# Antibody Fv design against the core-binding domain of tyrosine recombinase EUBREC_2677

Target, from Agathobacter rectalis: NNLQTHISSYLEYCLAQKRLDEKTIKAYRIDLIQFYNEISISDPCKIASYDLEKYIEKMHLKYKPKSVRRKIASIKAFFHYLE

Starting heavy (HC) and light (LC) variable domains, each numbered sequentially: VH: EVKLVESEGGLVQPGSSMKFSCTASGFIYRFDEMAWVRQVPGKGLEWVANIDQVYGLADYLDSLKSRFIISRDNAKNILYLQMSSLKSEDTATYYCARLNMFQNFLYWGQGTTLTVSS VL: DIVMTQSQKFMSTSVGDRVSVTCKASQNILKELAWYQQKPGQSPKALIYSASNRDSGVPDRFTGSGSGTDFTLTINNVQSEDLAYFCQQWDEDSITFGGGTKLEIK

Predicted complex (target, then binder):
């Protein structure tokens, strides 16, 4: 359950750094848990750009463009942390 | 073992205020949220409010946010619901619940009944 | 707000049967749906999260399926108790529940 563990570690990292405001961290948590729930790939090293493109298209089925842009930002920040 | 215990319910008059508490024990994941959900007899479940454990940021059912306040005492692990300007339609069983990271209510208290008699 | 509709309020069945409880969302909610069981006089109990994943300790006779707007909870080997089942969605604005479906055991 590598992806879930990494998300938890990232959120703890964000709290410890205290560089992001509270609403941003809460938004990231919601976005990343949703991502984990929908992506169905447990190893983050196996998530390809095609998988992310499909995920984003799914998000447009439910969410407005502004919300989708925020969700993309959350995912980008998380993968930068993993690098 | 996670356990949620609500304070005793009551019978109050319309226009009154009331405060419920919920004591949580056992392991509580810090990124889960605590919540109140109510159930009117013969009707379904209605989400009232939830509050995150890290920052205390709260979300409310729109129709209730002017009258209801959710809060926490992190040191005592107690969740509160302050209700003001009570109306007969607020008559319900109120459940304390834990909203997990998958946004479902995984643990529930046994419920406490509020009766607002007109 | 997203309205969750459980079109059958009551369903007649017998012990041992297979029954399907349906839930329809007023708009696409992906797989962001949960199912709950409630026995008379008791609080709800979580069964399914994310449309198809059983919560810990839930027997495999409960199966969730669907995505988008149409969701189904399939119950194999129905038990003898009167039980109600509720669906629940969440989004950025609110959490809403279906009106519930009660099984009536013949």
């Amino acid at each position: 359950n590598n992806l879930q563990t990494h998300i938890s570690s990232y959120l703890e990292y964000c709290l410890a750094q205290k560089r992001l405001d509270e609403k941003t961290i809460k938004a990231y948590r919601i976005d990343l848990i949703q991502f984990y729930n929908e992506i169905s790939i447990s190893d983050p090293c196996k998530i390809a750009s095609y998988d992310l493109e499909k995920y984003i298209e799914k998000m447009h089925l439910k969410y407005k463009p502004k919300s989708v842009r925020r969700k993309i930002a959350s995912i980008k920040a998380f993968f930068h942390y993993l690098e | 073992e996670v356990k949620l215990v609500e304070s005793e319910g009551g019978l109050v008059q319309p226009g009154s205020s009331m405060k419920f508490s919920c004591t949580a024990s056992g392991f509580i994941y810090r990124f889960d949220e605590m919540a109140w959900v109510r159930q009117v007899p013969g009707k379904g479940l209605e989400w009232v409010a939830n509050i995150d454990q890290v920052y205390g940021l709260a979300d409310y059912l729109d129709s209730l946010k002017s009258r209801f306040i959710i809060s926490r005492d992190n040191a005592k692990n107690i969740l509160y619901l302050q209700m003001s300007s009570l109306k007969s339609e607020d008559t319900a069983t109120y459940y304390c619940a834990r909203l997990n990271m998958f946004q479902n209510f995984l643990y529930w208290g046994q419920g406490t009944t509020l009766t607002v008699s007109s | 707000d997203i309205v969750m509709t459980q079109s059958q309020k009551f369903m007649s069945t017998s012990v041992g049967d297979r029954v399907s409880v349906t839930c329809k969302a007023s708009q696409n909610i992906l797989k962001e749906l949960a199912w709950y069981q409630q026995k008379p006089g008791q609080s709800p109990k979580a069964l399914i999260y994310s449309a198809s994943n059983r919560d810990s300790g839930v027997p495999d006779r409960f199966t969730g399926s669907g995505s988008g707007t149409d969701f189904t909870l399939t119950i194999n080997n129905v038990q003898s108790e009167d039980l109600a089942y509720f669906c629940q969605q969440w989004d950025e604005d609110s959490i809403t529940f279906g009106g519930g479906t009660k099984l009536e055991i013949k």

All structures and binding changes described here came from computer prediction rather than measurement.

## The rim of the interface

Under HC Arg30Pro/LC Asn28Asp/LC Asn53Arg, predicted affinity fell relative to the starting design, the current lead. HC Arg30 had formed a salt bridge with the target's Glu12 and rested against its Leu15, whereas the two LC residues had contributed little. The variant could not be placed reliably. Proline cannot form that salt bridge, a plausible cause, although the mutations were not tested separately.

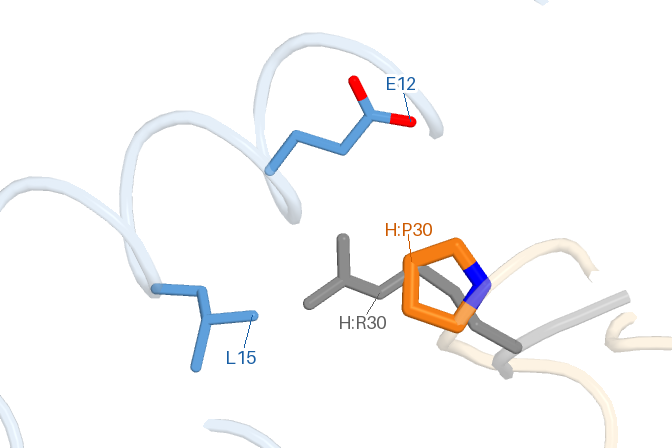
HC Arg30Pro near target Glu12 and Leu15, with the old side chain gray, the new one orange and target residues blue. Each close-up shows one of several predicted models, with close polar atoms joined by dashes; the text counts only contacts that most of the models share.

HC Phe102Lys, modeled next, appeared to leave binding unaffected, and the lead was kept. The phenylalanine had lain against target Ile33 and Tyr36, while the lysine only grazed Asn37. LC Ser50 lost its hydrogen bond to target Asn37, but LC Glu32 escaped the like charge of target Glu38. Either these changes offset one another or the ring mattered less than its contacts suggested.

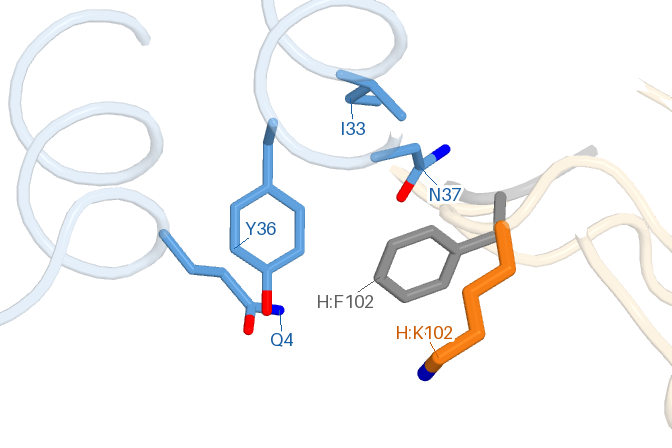
HC Phe102Lys with target Gln4, Ile33, Tyr36 and Asn37.

Against the target, the HC Tyr55Phe/HC Asp59Asn/LC Leu30Tyr variant was predicted to perform worse than the current lead. HC Tyr55 had covered target Leu15, Glu22 and Ile25, HC Asp59 had paired with target Lys26, and LC Leu30 had nestled among target Lys58, Met59, Leu61 and Lys62. No dependable complex emerged. The lost charge, the missing hydroxyl or the bulkier LC side chain could each have been responsible.

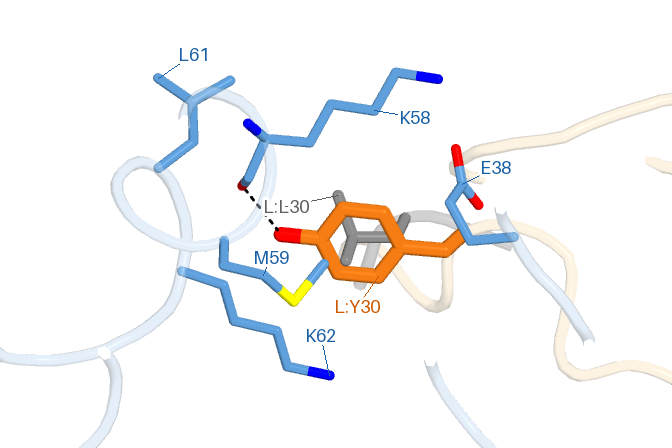
LC Leu30Tyr among target Glu38, Lys58, Met59, Leu61 and Lys62.

## The surface facing HC CDR1 and CDR2

With HC Leu57Lys alone, computed affinity went down. The leucine had leaned on target Glu22 and Lys23, and the lysine's position was uncertain. Although Glu22 offered an opposite charge, target Lys23 and Lys26 were also close, so repulsion or poorer nonpolar packing may have outweighed any attraction.

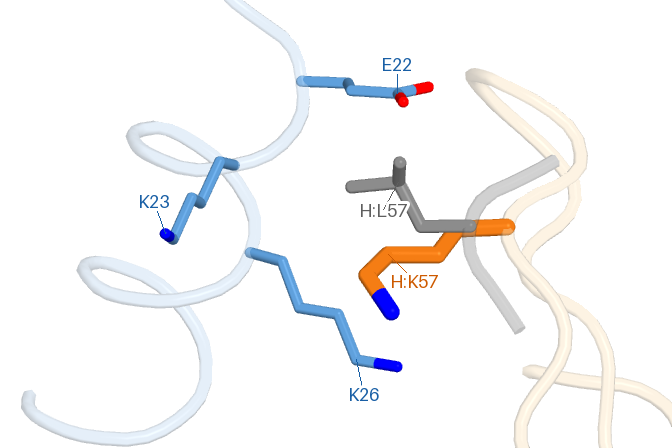
HC Leu57Lys beside target Glu22, Lys23 and Lys26.

In the model, HC Phe31Leu/HC Tyr55Asp appeared to impair binding. HC Phe31 had sat among target Leu11, Glu12, Leu15 and Arg29, with its backbone hydrogen-bonded to Arg29. The variant's binding mode was unresolved. Removing both rings probably reduced coverage around target Leu15, and the aspartate may also have been repelled by target Glu22.

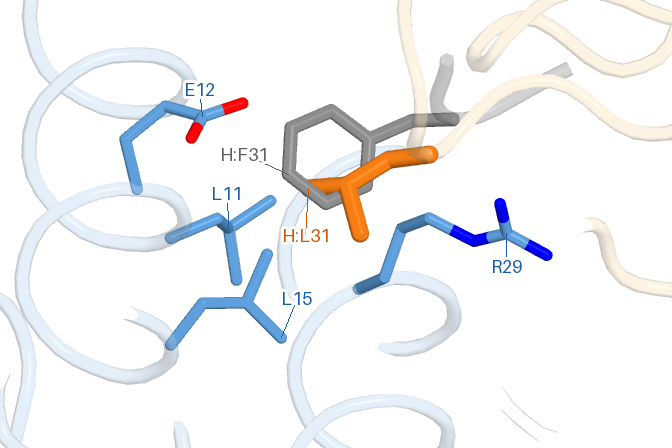
HC Phe31Leu with target Leu11, Glu12, Leu15 and Arg29.

The HC Phe31Tyr/LC Trp90Phe design was also expected to bind less well than the current lead. LC Trp90 had contacted target Ile30 and made a backbone hydrogen bond to Lys62. Both mutations preserved aromatic character, yet no trustworthy arrangement was found. An added hydroxyl near target Leu11 or a smaller ring over Ile30 may have spoiled the fit.

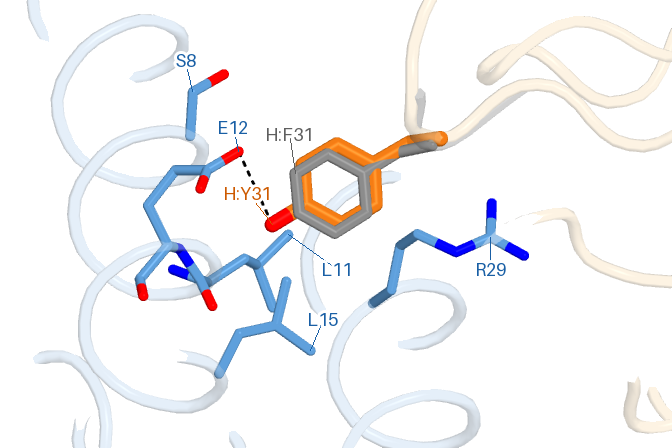
HC Phe31Tyr near target Ser8, Leu11, Glu12, Leu15 and Arg29.

## LC CDR1 and the opposing HC loops

Under LC Asn28Val, predicted affinity rose, and this design became the current lead. Valine, like asparagine, only brushed target Leu61 and Lys62, so its own contacts did not explain the gain. Nearby, LC Lys31 gained contact with target Asn37 and a hydrogen bond to Ser40. Meanwhile, LC Leu30 withdrew from target Leu61 and Lys62, and LC Glu32 lost its hydrogen bond to target Tyr63. The benefit may have come from a repositioned loop.

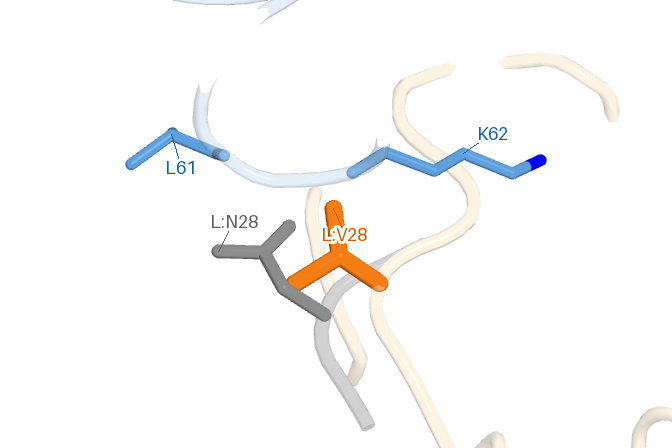
LC Asn28Val beside target Leu61 and Lys62.

Modeling HC Tyr29Leu/HC Phe31Leu/HC Glu33Asp suggested severely impaired binding. In the lead, HC Tyr29 hydrogen-bonded to target Ser8, HC Phe31 occupied the patch around target Leu11, and HC Glu33 formed salt bridges with target Lys26 and Arg29. The variant had no reliable placement. Aspartate retains the charge but has less reach, which may have compounded the loss of two rings from the same loop.

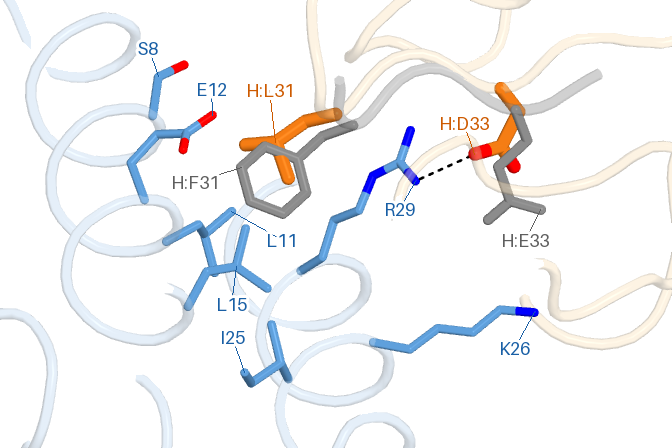
HC Phe31Leu/HC Glu33Asp with target Leu11, Glu12, Leu15, Lys26 and Arg29.

The HC Tyr55Arg/LC Ser50Tyr variant performed far worse than the current lead in the prediction, and its geometry remained uncertain. A flexible, charged arginine may have been a poor substitute for a ring against target Leu15 and Ile25. Equally, tyrosine may have been too large where LC Ser50 had hydrogen-bonded to target Asn37.

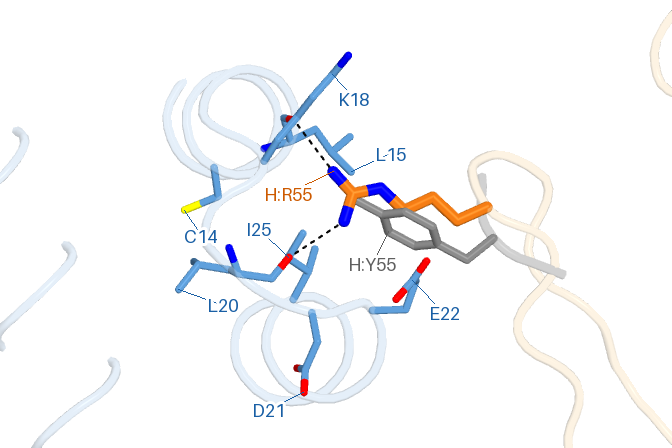
HC Tyr55Arg near target Leu15, Lys18, Glu22 and Ile25.

With HC Glu33Asp/LC Val28Asn/LC Trp90Phe, computed affinity dropped sharply. No convincing complex was obtained. Besides undoing the earlier gain, this design shortened the acid that paired with target Lys26 and Arg29 and shrank the ring that now lay against Ile30 and Ile33. Both of these mutations had appeared in earlier weakened designs, but neither was isolated.

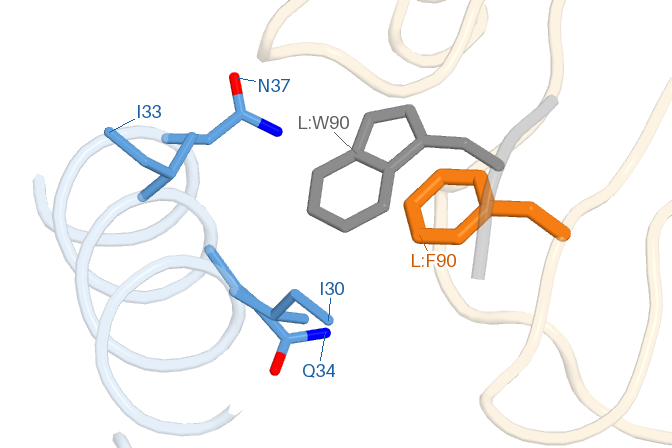
LC Trp90Phe with target Ile30, Ile33, Gln34 and Asn37.

HC Tyr55His/LC Lys31Asn appeared to enhance modeled binding and became the current lead. The histidine kept a ring against target Glu22 and Ile25 but no longer reached Leu15. The asparagine retained contact with target Glu38, including a backbone hydrogen bond, while giving up Asn37 and Ser40. Elsewhere, HC Leu57 reached target Lys26 and HC Met101 reached target Leu11 and Arg29, although the HC Tyr29 bond to target Ser8 and the HC Glu33 bridge to target Lys26 disappeared. The new packing may have compensated, but neither mutation could be credited alone.

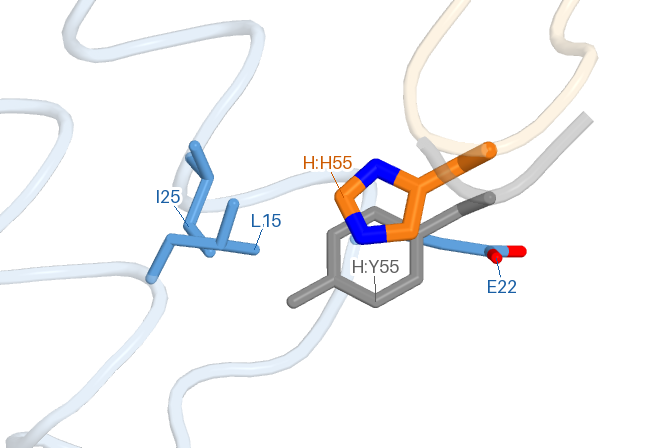
HC Tyr55His with target Leu15, Glu22 and Ile25.

## The CDR3 loops and their neighbors

Against the target, HC Gln53Leu/HC Asn100Pro/LC Val28Asn was predicted to outperform the current lead, which it replaced. Neither HC position touched the target consistently before or after, so any contribution was probably indirect, perhaps through proline stiffening CDR3. The restored LC Asn28 now lay against target Leu61, LC Leu30 gained target Met59 and Lys62, and HC Glu33 added packing against target Arg29. Some contacts also lapsed, including that of HC Met101 with target Arg29. The preferred residue at LC position 28 thus seemed to depend on its context.

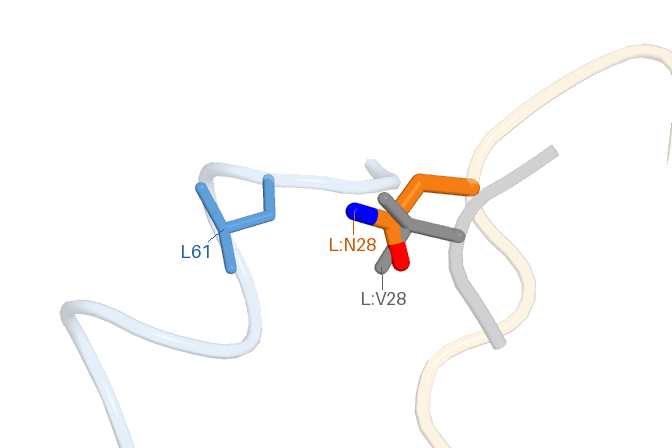
LC Val28Asn beside target Leu61.

Under HC Asp59Pro/HC Asn104Asp, expected affinity declined. Proline merely skimmed target Lys26, where aspartate had made a salt bridge. HC Asp104 lacked even the asparagine's faint contact with target Ile33 and Asn37, and LC Asn31 lost its hydrogen bonds to target Asn37 and Glu38. The broken salt bridge was a likely contributor, though a charge near target Ile33 may also have been costly.

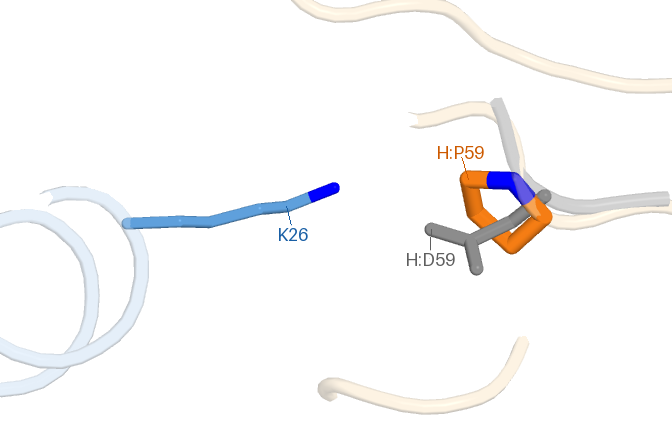
HC Asp59Pro beside target Lys26.

When HC Phe31Glu/LC Glu32Leu was modeled, binding appeared greatly weakened. The variant could not be positioned with confidence. Glutamate would replace the ring against target Leu11 and Arg29 with a negative charge close to Glu12. Leucine would relieve the repulsion between LC Glu32 and target Glu38, but forfeit a hydrogen bond to Gln34 and a salt bridge with Lys62.

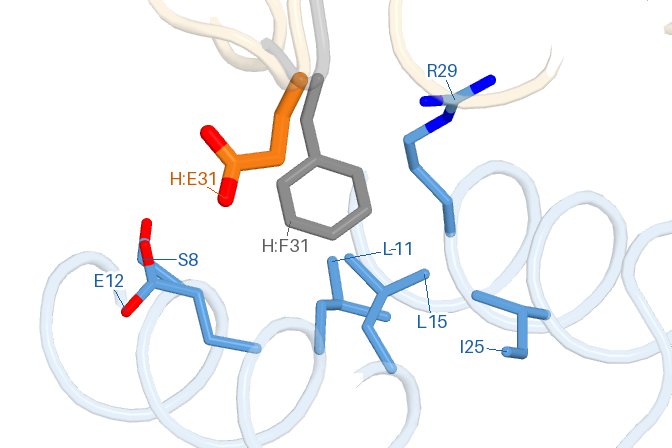
HC Phe31Glu near target Leu11, Glu12, Leu15 and Arg29.

The HC Asn104Leu/LC Glu92Asp variant was computed to bind better than the current lead and was retained. Leucine settled against target Ile33 and Asn37, which asparagine had scarcely reached. LC Asp92 preserved the salt bridges with target Arg70 and Lys71 and traded contact with Ile30 for a hydrogen bond to Gln34, though it remained near the like-charged Asp31. LC Glu32 lost its own bond to target Gln34, and LC Asn31 its backbone bond to target Glu38. Either the added nonpolar packing or the shorter acid could have produced the gain.

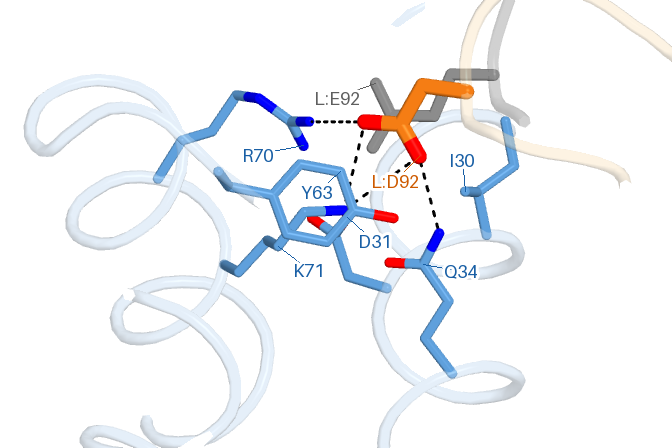
LC Glu92Asp with target Ile30, Asp31, Gln34, Tyr63, Arg70 and Lys71.

## The interface as a whole

This last design was the best overall, carrying HC Gln53Leu/Tyr55His/Asn100Pro/Asn104Leu and LC Lys31Asn/Glu92Asp. It was predicted to bind far better than the starting design, with moderate confidence in its interface.

Final sequence: VH: EVKLVESEGGLVQPGSSMKFSCTASGFIYRFDEMAWVRQVPGKGLEWVANIDLVHGLADYLDSLKSRFIISRDNAKNILYLQMSSLKSEDTATYYCARLPMFQLFLYWGQGTTLTVSS VL: DIVMTQSQKFMSTSVGDRVSVTCKASQNILNELAWYQQKPGQSPKALIYSASNRDSGVPDRFTGSGSGTDFTLTINNVQSEDLAYFCQQWDDDSITFGGGTKLEIK

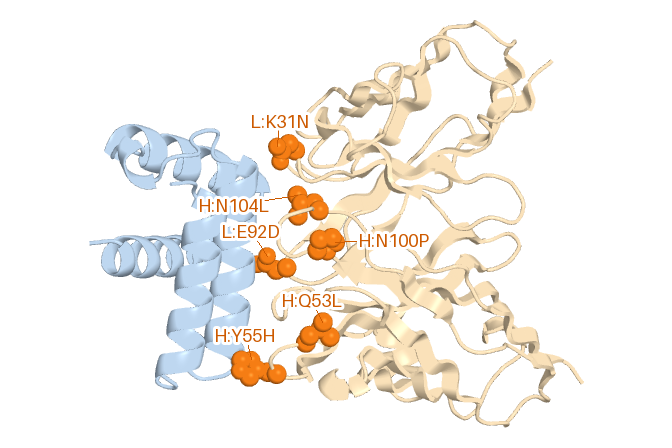
The final complex, with the target pale blue, the binder pale orange and side chains that differ from the start as orange spheres.

The predictions favored nonpolar and aromatic side chains against the target's helices: HC Phe31 at target Leu11 and Arg29, a compact ring such as HC His55 at target Glu22 and Ile25, and HC Leu57 at target Glu22, Lys23 and Lys26. HC Met101 and HC Leu104 covered target Ile33, LC Trp90 met target Gln34, and LC Leu30 lay by target Leu61 and Lys62.

They also favored complementary charges, with HC Arg30 facing target Glu12, and the acids HC Glu33, HC Asp59, LC Glu32 and LC Asp92 facing target Arg29, Lys26, Lys62 and the Arg70/Lys71 pair, respectively. HC position 102 tolerated lysine, and LC position 28 had no fixed preference.

The clearest change to avoid was lysine at HC position 57. Designs that replaced HC Phe31 or LC Trp90, charged HC position 55, shortened HC Glu33 or removed one of the paired charges were also disfavored, although those lessons all rested on combined mutations.